# Reshaping a minibinder against an ArsR/SmtB transcription factor

The target is an ArsR/SmtB family transcription factor from Bacillales.

Target sequence: MAAELRRSLIEEDIVGMAQMFKALSDPNRMKIAYLLQQKEELCVCDVALILDSSVATASHHLRLLKQMDITKSRKEGKNVFYSLKDHHIHTLITMTLEHQKEKNCHE

Starting binder: SSFEEAAAVMAAYLAFIRIAERGPSPEEYERIMRLYADVLREELGDPETAERVLRRALRLASPHLGGETAERIAEAIRRAFSSS

Co-folded model of the target and the binder:
């Protein structure tokens, strides 16, 4: 009983990590994460404009990131605004950006 | 590959934060790290890259974990990539 429950929880952790990796392995979704770190909050329309995509495509990306708890959203009238979920995500993106700067300097 | 490695580091970081909140036993950490290592070896293509990803993710997550938790994950990574 206890061992089987623990095995099930371990499997959920593995699925969760794999899903997060796949969600972040898309260049557009990674770009959205970086934009939200820089701009704190964007509406779906702004994301679509920056990505040069349809609103539907931008919304799809943002919803996938939200499903993985990378982003959160709020409604204000007809507009939906997205931001990074929490400070862990913010810290992660900041450190990743600093790593990329170091690589570019050496190249 | 550099992009895929960055995505893998981000995913592993978030996974460490979330799994630490659950509070698994030392044996569960070791099993989880072996499974993470297997996923990353398959997705990234080699064990050196997989280990680098997990170790970098731990360095990033460590300030947000307890010292004991960070040490348990570090030990589990070491065991997952040590030769027999």
């Amino acid at each position: 009983m206890a061992a089987e429950l623990r095995r099930s929880l371990i499997e959920e952790d593995i699925v969760g990590m794999a899903q997060m990796f796949k969600a972040l392995s898309d260049p557009n979704r990674m770009k959205i994460a970086y934009l939200l770190q820089q701009k704190e909050e964007l509406c779906v329309c702004d994301v679509a404009l920056i990505l040069d995509s349809s609103v539907a495509t931008a919304s799809h990306h943002l919803r996938l990131l939200k499903q993985m708890d990378i982003t959160k959203s709020r409604k204000e009238g007809k507009n939906v605004f997205y931001s990074l979920k929490d400070h862990h995500i913010h810290t992660l993106i900041t450190m990743t950006l600093e790593h990329q700067k170091e690589k570019n300097c050496h190249e | 590959s550099s992009f895929e490695e960055a995505a893998a580091v981000m995913a592993a970081y978030l996974a460490f934060i979330r799994i630490a909140e659950r509070g698994p036993s030392p044996e569960e950490y070791e099993r989880i790290m072996r499974l993470y290592a297997d996923v990353l070896r398959e997705e990234l293509g080699d064990p050196e890259t997989a280990e680098r990803v997990l170790r970098r993710a731990l360095r990033l997550a460590s300030p947000h974990l307890g010292g004991e938790t960070a040490e348990r994950i570090a030990e589990a990574i070491r065991r997952a990539f040590s030769s027999s």

Nothing here is measured in a lab: every structure and outcome is a computed prediction.

## Helix 1 and the target's nonpolar face

Trial 1 makes Met10→Tyr + Tyr36→His in the binder. Met10, on helix 1, rests against the target's Leu24, Met30 and Leu92; Tyr36, on helix 2, meets its Ile14 and Met17. The variant ranks lower, so the starting design remains the baseline. No reliable pose emerges, though a rigid ring and a more polar histidine could each fit these greasy surroundings poorly.

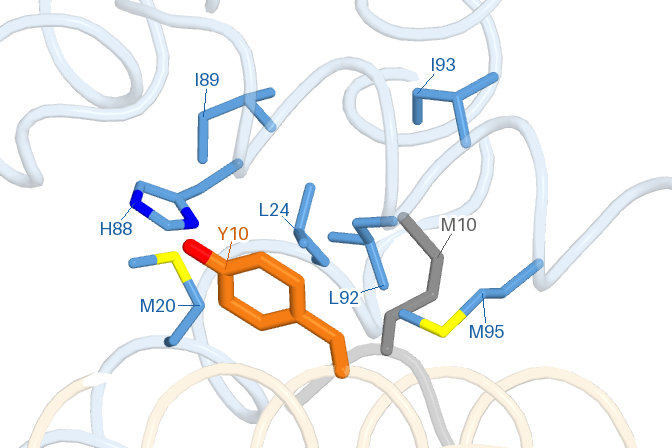
Met10→Tyr near the target's Leu24 and Leu92, with the old side chain gray, the new one orange and target residues blue. The close-ups each come from a single predicted structure, whose polar contacts are dashed; the description keeps to bonds found in a majority of the models.

Trial 2 is Glu4→Arg + Leu14→Phe. Glu4 only grazes the target's Phe21, while Leu14 sits among its Met20, Ile89 and Leu92. This pair ranks higher and becomes the baseline. Phe14 keeps those neighbors and adds the target's Ile70, while Arg4 remains peripheral. Fuller packing is a plausible explanation, though neither mutation is tested alone.

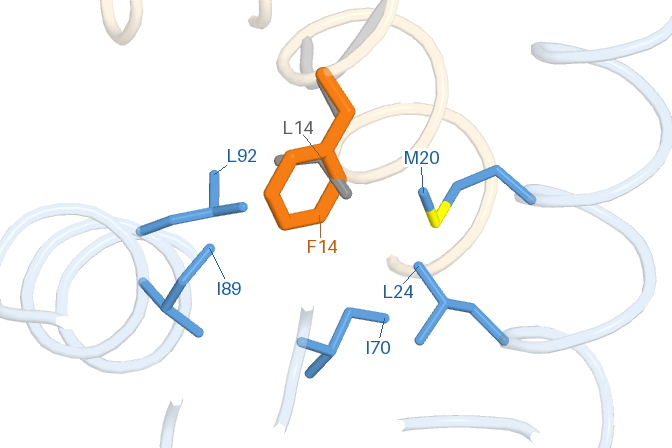
Leu14→Phe among the target's Met20, Ile70, Ile89 and Leu92.

Trial 3 brings Phe3→Tyr + Arg18→Lys. In the baseline, Phe3 lies against the target's Pro27 and Met30, and Arg18 has no lasting partner. We get an expected stronger binder, and both mutations carry forward. Neither new side chain holds a steady contact, although the binder's Arg4 now settles against the target's Phe21. The contacts offer little explanation.

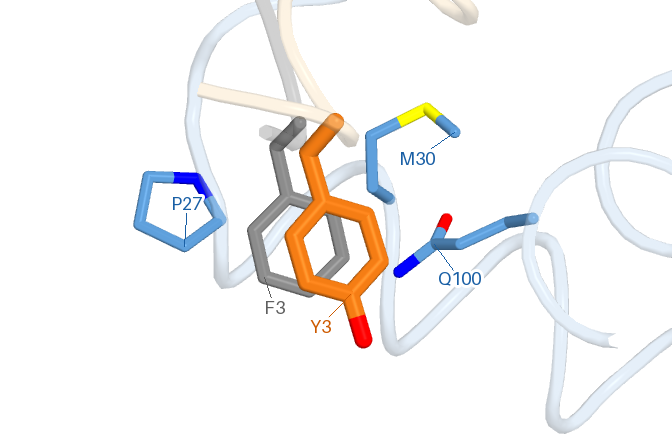
Phe3→Tyr near the target's Pro27 and Met30.

## Helix 2 along the target's Ile14 to Phe21

In trial 4, Tyr36→Leu + Glu43→Tyr replaces residues touching the target's Ile14 and Met17, and its Phe21, respectively. The design ranks far lower and is dropped. Its placement on the target is uncertain, so we cannot tell whether the branched leucine or the bulky tyrosine is responsible.

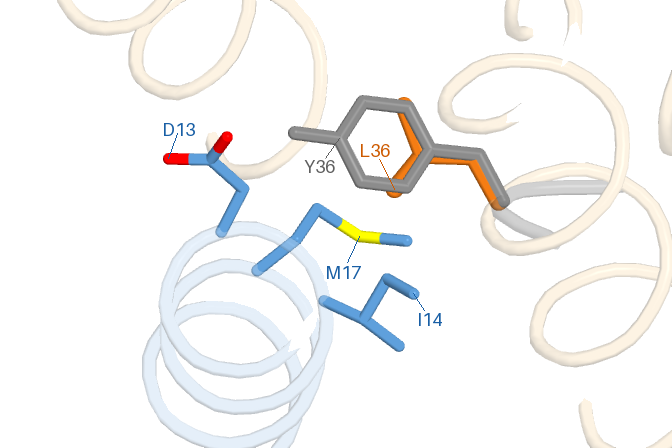
Tyr36→Leu, overlaid on the earlier design's pose, with the target's Asp13, Ile14 and Met17.

Trial 5 tries Leu35→Ile + Glu43→Ala, where the old side chains meet the target's Ile14 and Phe21, respectively. A weaker binder is expected, and the baseline stands. Both replacements keep their partners, but the binder's Glu28 loses the target's Ile10. Isoleucine and alanine may simply cover this surface less snugly.

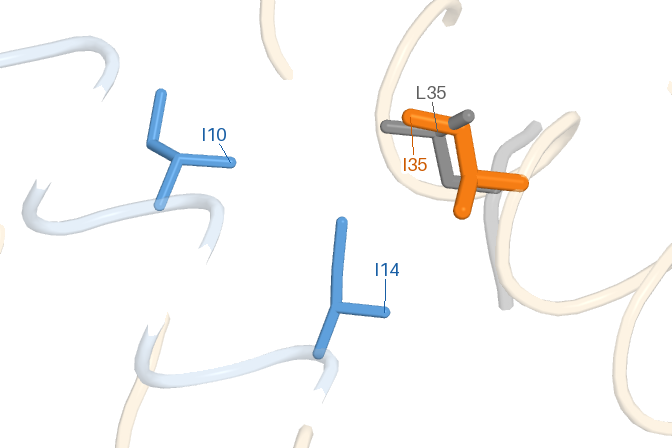
Leu35→Ile beside the target's Ile10 and Ile14.

Trial 6 combines Ala6→Met + Leu35→Phe. Ala6, on helix 1, brushes the target's Met30 and Thr96; Leu35 leans on its Ile14. The combination ranks lower and is set aside. Met6 reaches the target's Tyr34, Thr96 and Gln100, and Phe35 retains Ile14, but the binder's Arg4, Leu40 and His64 lose contacts. The added bulk may shift the whole binder.

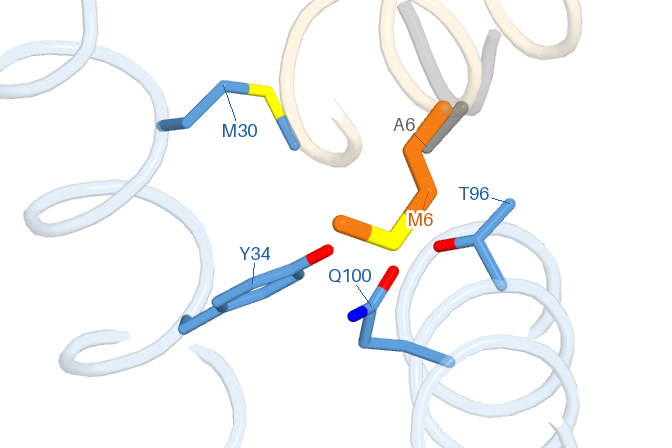
Ala6→Met with the target's Met30, Tyr34, Thr96 and Gln100.

## The center and edges of the interface

For trial 7, take Val9→Ser + Ile19→His on helix 1. Val9 skims the target's Thr96, and Ile19 lies against its Asp13. The result is expected to be a much weaker binder and is not kept. His19 still meets Asp13, while Ser9 has no stable contact. Making both positions polar may cost packing, but the contacts hardly explain so large a drop.

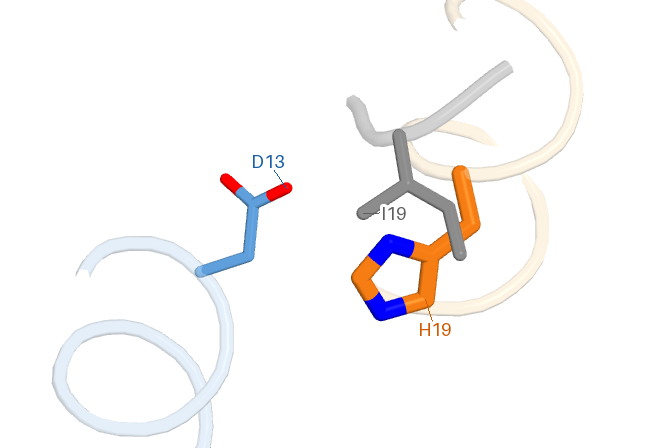
Ile19→His next to the target's Asp13.

Trial 8 is Ala7→Ser + Ala8→Val. Both alanines face the target's Phe21, and Ala7 also touches its Leu24. This one ranks far below the baseline and is discarded, with no trustworthy pose. Small methyl groups probably let helix 1 approach closely, which a hydroxyl or a branched side chain could hinder.

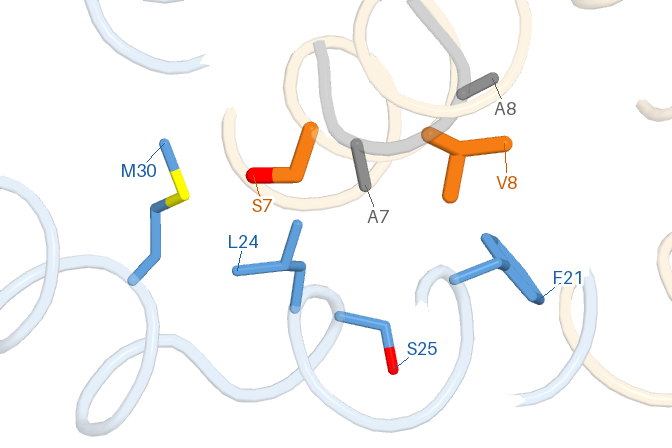
Ala7→Ser + Ala8→Val near the target's Phe21 and Leu24.

Trial 9 makes Glu28→Arg + Arg56→Phe. Glu28, on helix 2, forms a salt bridge with the target's Arg6 and touches its Ile10; Arg56, on helix 3, meets its His99. The variant ranks lower, leaving the baseline unchanged. Phe56 contacts the target's Thr96 and His99, and Arg28 keeps Ile10 but loses the salt bridge. New salt bridges appear elsewhere, yet reversing the charge near Arg6 may outweigh them.

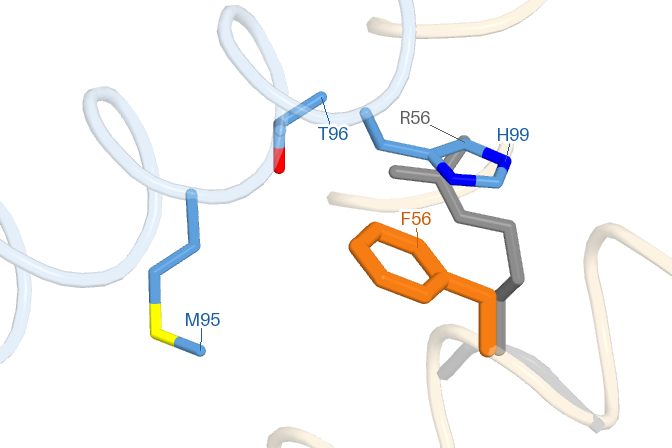
Arg56→Phe beside the target's Met95, Thr96 and His99.

## Around the target's Phe21

Trial 10 pairs Ala7→Arg + Glu43→Gln. Both original residues touch the target's Phe21, with Ala7 also against its Leu24. We expect a far weaker binder, so neither mutation stays. The pose is unresolved. A long, charged arginine seems ill suited to this close nonpolar contact, though removing Glu43's charge could matter too.

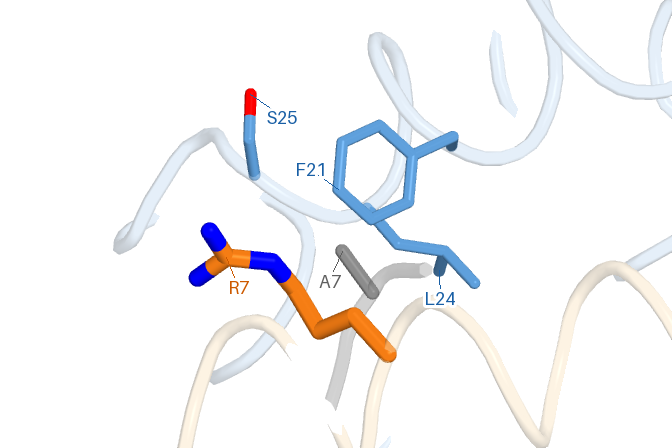
Ala7→Arg near the target's Phe21, Leu24 and Ser25.

In trial 11, Arg4→Ile + Val9→Leu alters one residue resting on the target's Phe21 and another grazing its Thr96. It ranks much lower and is dropped. With no dependable pose the cause is unclear, but extra hydrophobicity at these edges brings no predicted benefit.

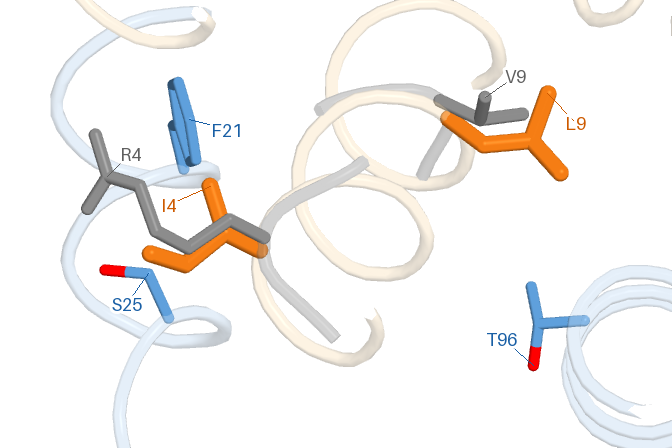
Arg4→Ile + Val9→Leu with the target's Phe21, Ser25 and Thr96.

Trial 12 is Val9→Ser + Leu40→Ile. Val9 lightly touches the target's Thr96, and Leu40, on helix 2, contacts its Met17. The baseline holds, as the variant ranks lower. Ile40 keeps Met17, Ser9 again lacks a steady partner, and the binder's Arg4 leaves the target's Phe21. Ser9 is shared with trial 7, making it a suspect, though it is never isolated.

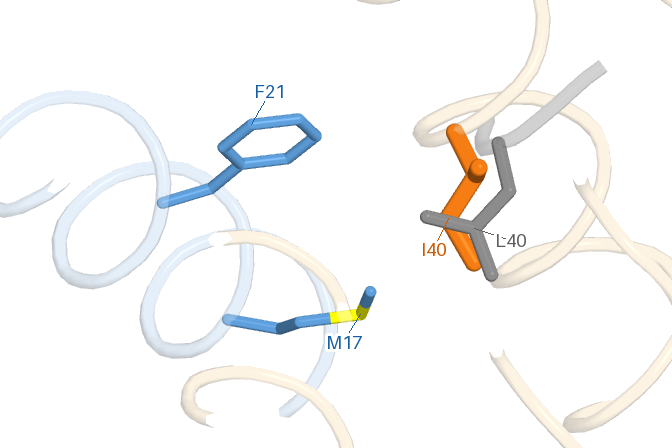
Leu40→Ile near the target's Met17 and Phe21.

Trial 13 uses Ala7→Leu + Glu43→Gln, again replacing two neighbors of the target's Phe21, with Ala7 also meeting its Leu24. The design is expected to be a much weaker binder and is not retained. No reliable pose is found. Since nonpolar leucine fares as poorly as arginine, size may be the problem at position 7, but both trials share Gln43.

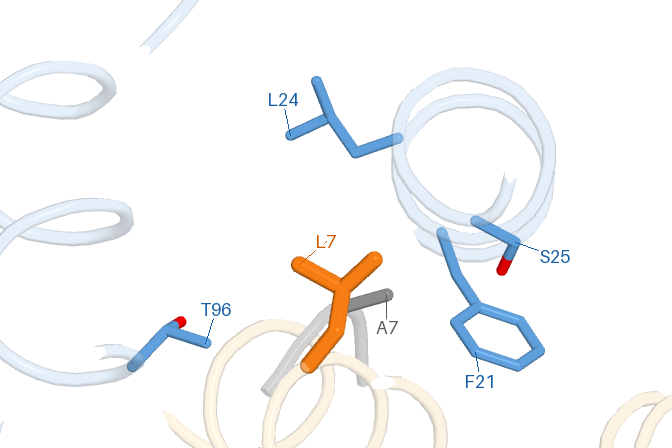
Ala7→Leu near the target's Phe21, Leu24 and Ser25.

## The target's Ile10, Ile14 and Met17

Trial 14 tests Ser2→Leu + Ile32→Trp. Ser2, at the tip of helix 1, brushes the target's Gln100; Ile32, on helix 2, sits against its Ile10. The pair ranks far lower and is abandoned. Leu2 now rests on Gln100 and Trp32 spans the target's Ile10 and Ile14, but the binder's Ile19 and Leu40 lose their partners. The large indole may wedge the surfaces apart.

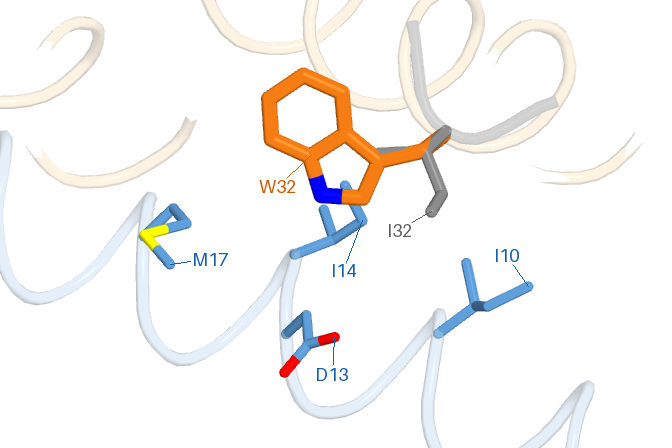
Ile32→Trp with the target's Ile10, Asp13, Ile14 and Met17.

Trial 15 makes Ala12→Tyr + Leu40→Phe around the target's Met17, which Ala12 skims and Leu40 contacts fully. A weaker binder is expected, so we keep the baseline. Both rings meet Met17, and Phe40 adds the target's Ala18 and Phe21. However, the binder's Ile19 and Glu28 lose contact with the target's Asp13 and Ile10, suggesting that local gains disturb the wider fit.

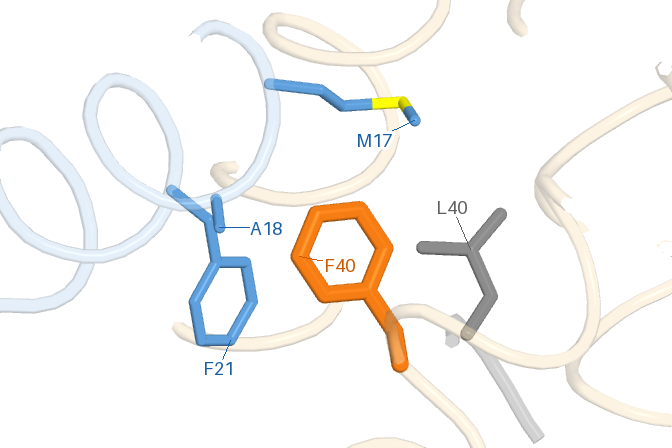
Leu40→Phe beside the target's Met17, Ala18 and Phe21.

Trial 16 is Tyr36→Met + Leu58→Val. Tyr36 lies against the target's Ile14 and Met17, while Leu58, on helix 3, has no steady target contact. This design ranks far higher and becomes the baseline. Met36 keeps both partners, and the binder's Ala11, Lys18 and Ile19 gain the target's Met17, Asp13 and Ile10, respectively. Flexible, unbranched methionine may allow a fit that tyrosine, histidine and leucine do not. Val58 stays off the interface but could contribute through the binder's fold.

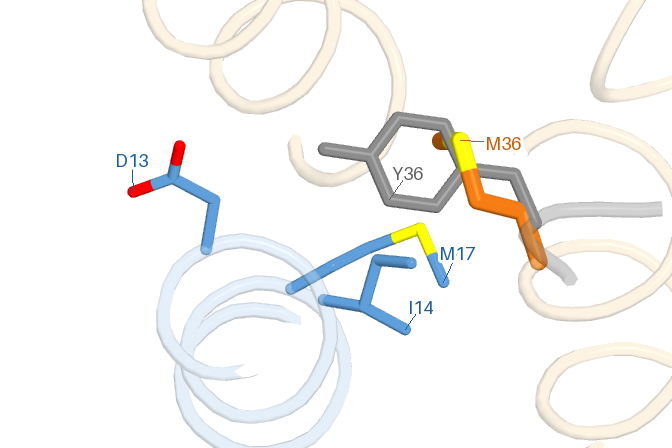
Tyr36→Met with the target's Asp13, Ile14 and Met17.

Trial 17 tries Ala7→Gln + Leu35→Ala. Ala7 faces the target's Phe21 and Leu24, and Leu35 its Ile14. The variant ranks much lower and is not carried forward. Gln7 adds the target's Met30 and a hydrogen bond to the Leu24 backbone, but Ala35 only grazes Ile14, and the binder's Tyr3 and Met10 lose contacts. Crowding at one site and lost packing at the other could both contribute.

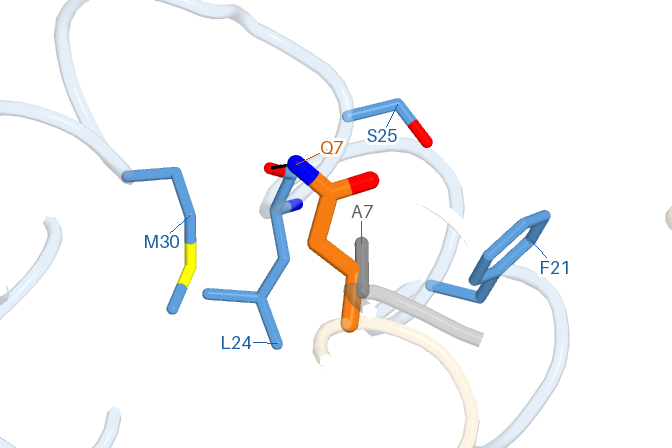
Ala7→Gln among the target's Phe21, Leu24, Ser25 and Met30.

## The whole interface

The best design comes from trial 16 and carries Phe3→Tyr + Glu4→Arg + Leu14→Phe + Arg18→Lys + Tyr36→Met + Leu58→Val. It ranks far above the start, with a confidently predicted interface.

Final binder: SSYREAAAVMAAYFAFIKIAERGPSPEEYERIMRLMADVLREELGDPETAERVLRRAVRLASPHLGGETAERIAEAIRRAFSSS

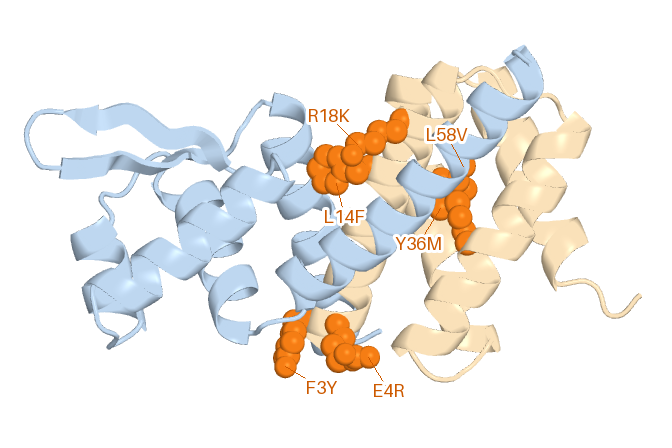
The final complex, with the target pale blue, the binder pale orange and side chains that differ from the start as orange spheres.

Because the mutations come in pairs, preferences at individual positions remain inferences. On binder helix 1, the predictions favor alanines at 7, 8 and 11 against the target's Phe21. They favor larger hydrophobic residues nearby: Met10 against the target's Leu24, Met30 and Leu92, and Phe14 against its Met20, Ile89 and Leu92.

On helix 2, they favor medium-sized nonpolar side chains, Ile32, Leu35, Met36 and Leu40, along the target's Ile10, Ile14 and Met17. Complementary charges border this patch: the binder's Arg22, Glu28, Arg31 and Glu43 pair with the target's Asp13, Arg6, Glu11 and Lys22, respectively.

The predictions disfavor replacing the binder's Ala7, Val9, Leu35 or Glu43, reversing the charge at 28, and putting aromatic rings at 10, 32 or 40. Extra contacts from a bulky side chain often come with losses elsewhere, so the favored design is one in which both helices sit closely against the target.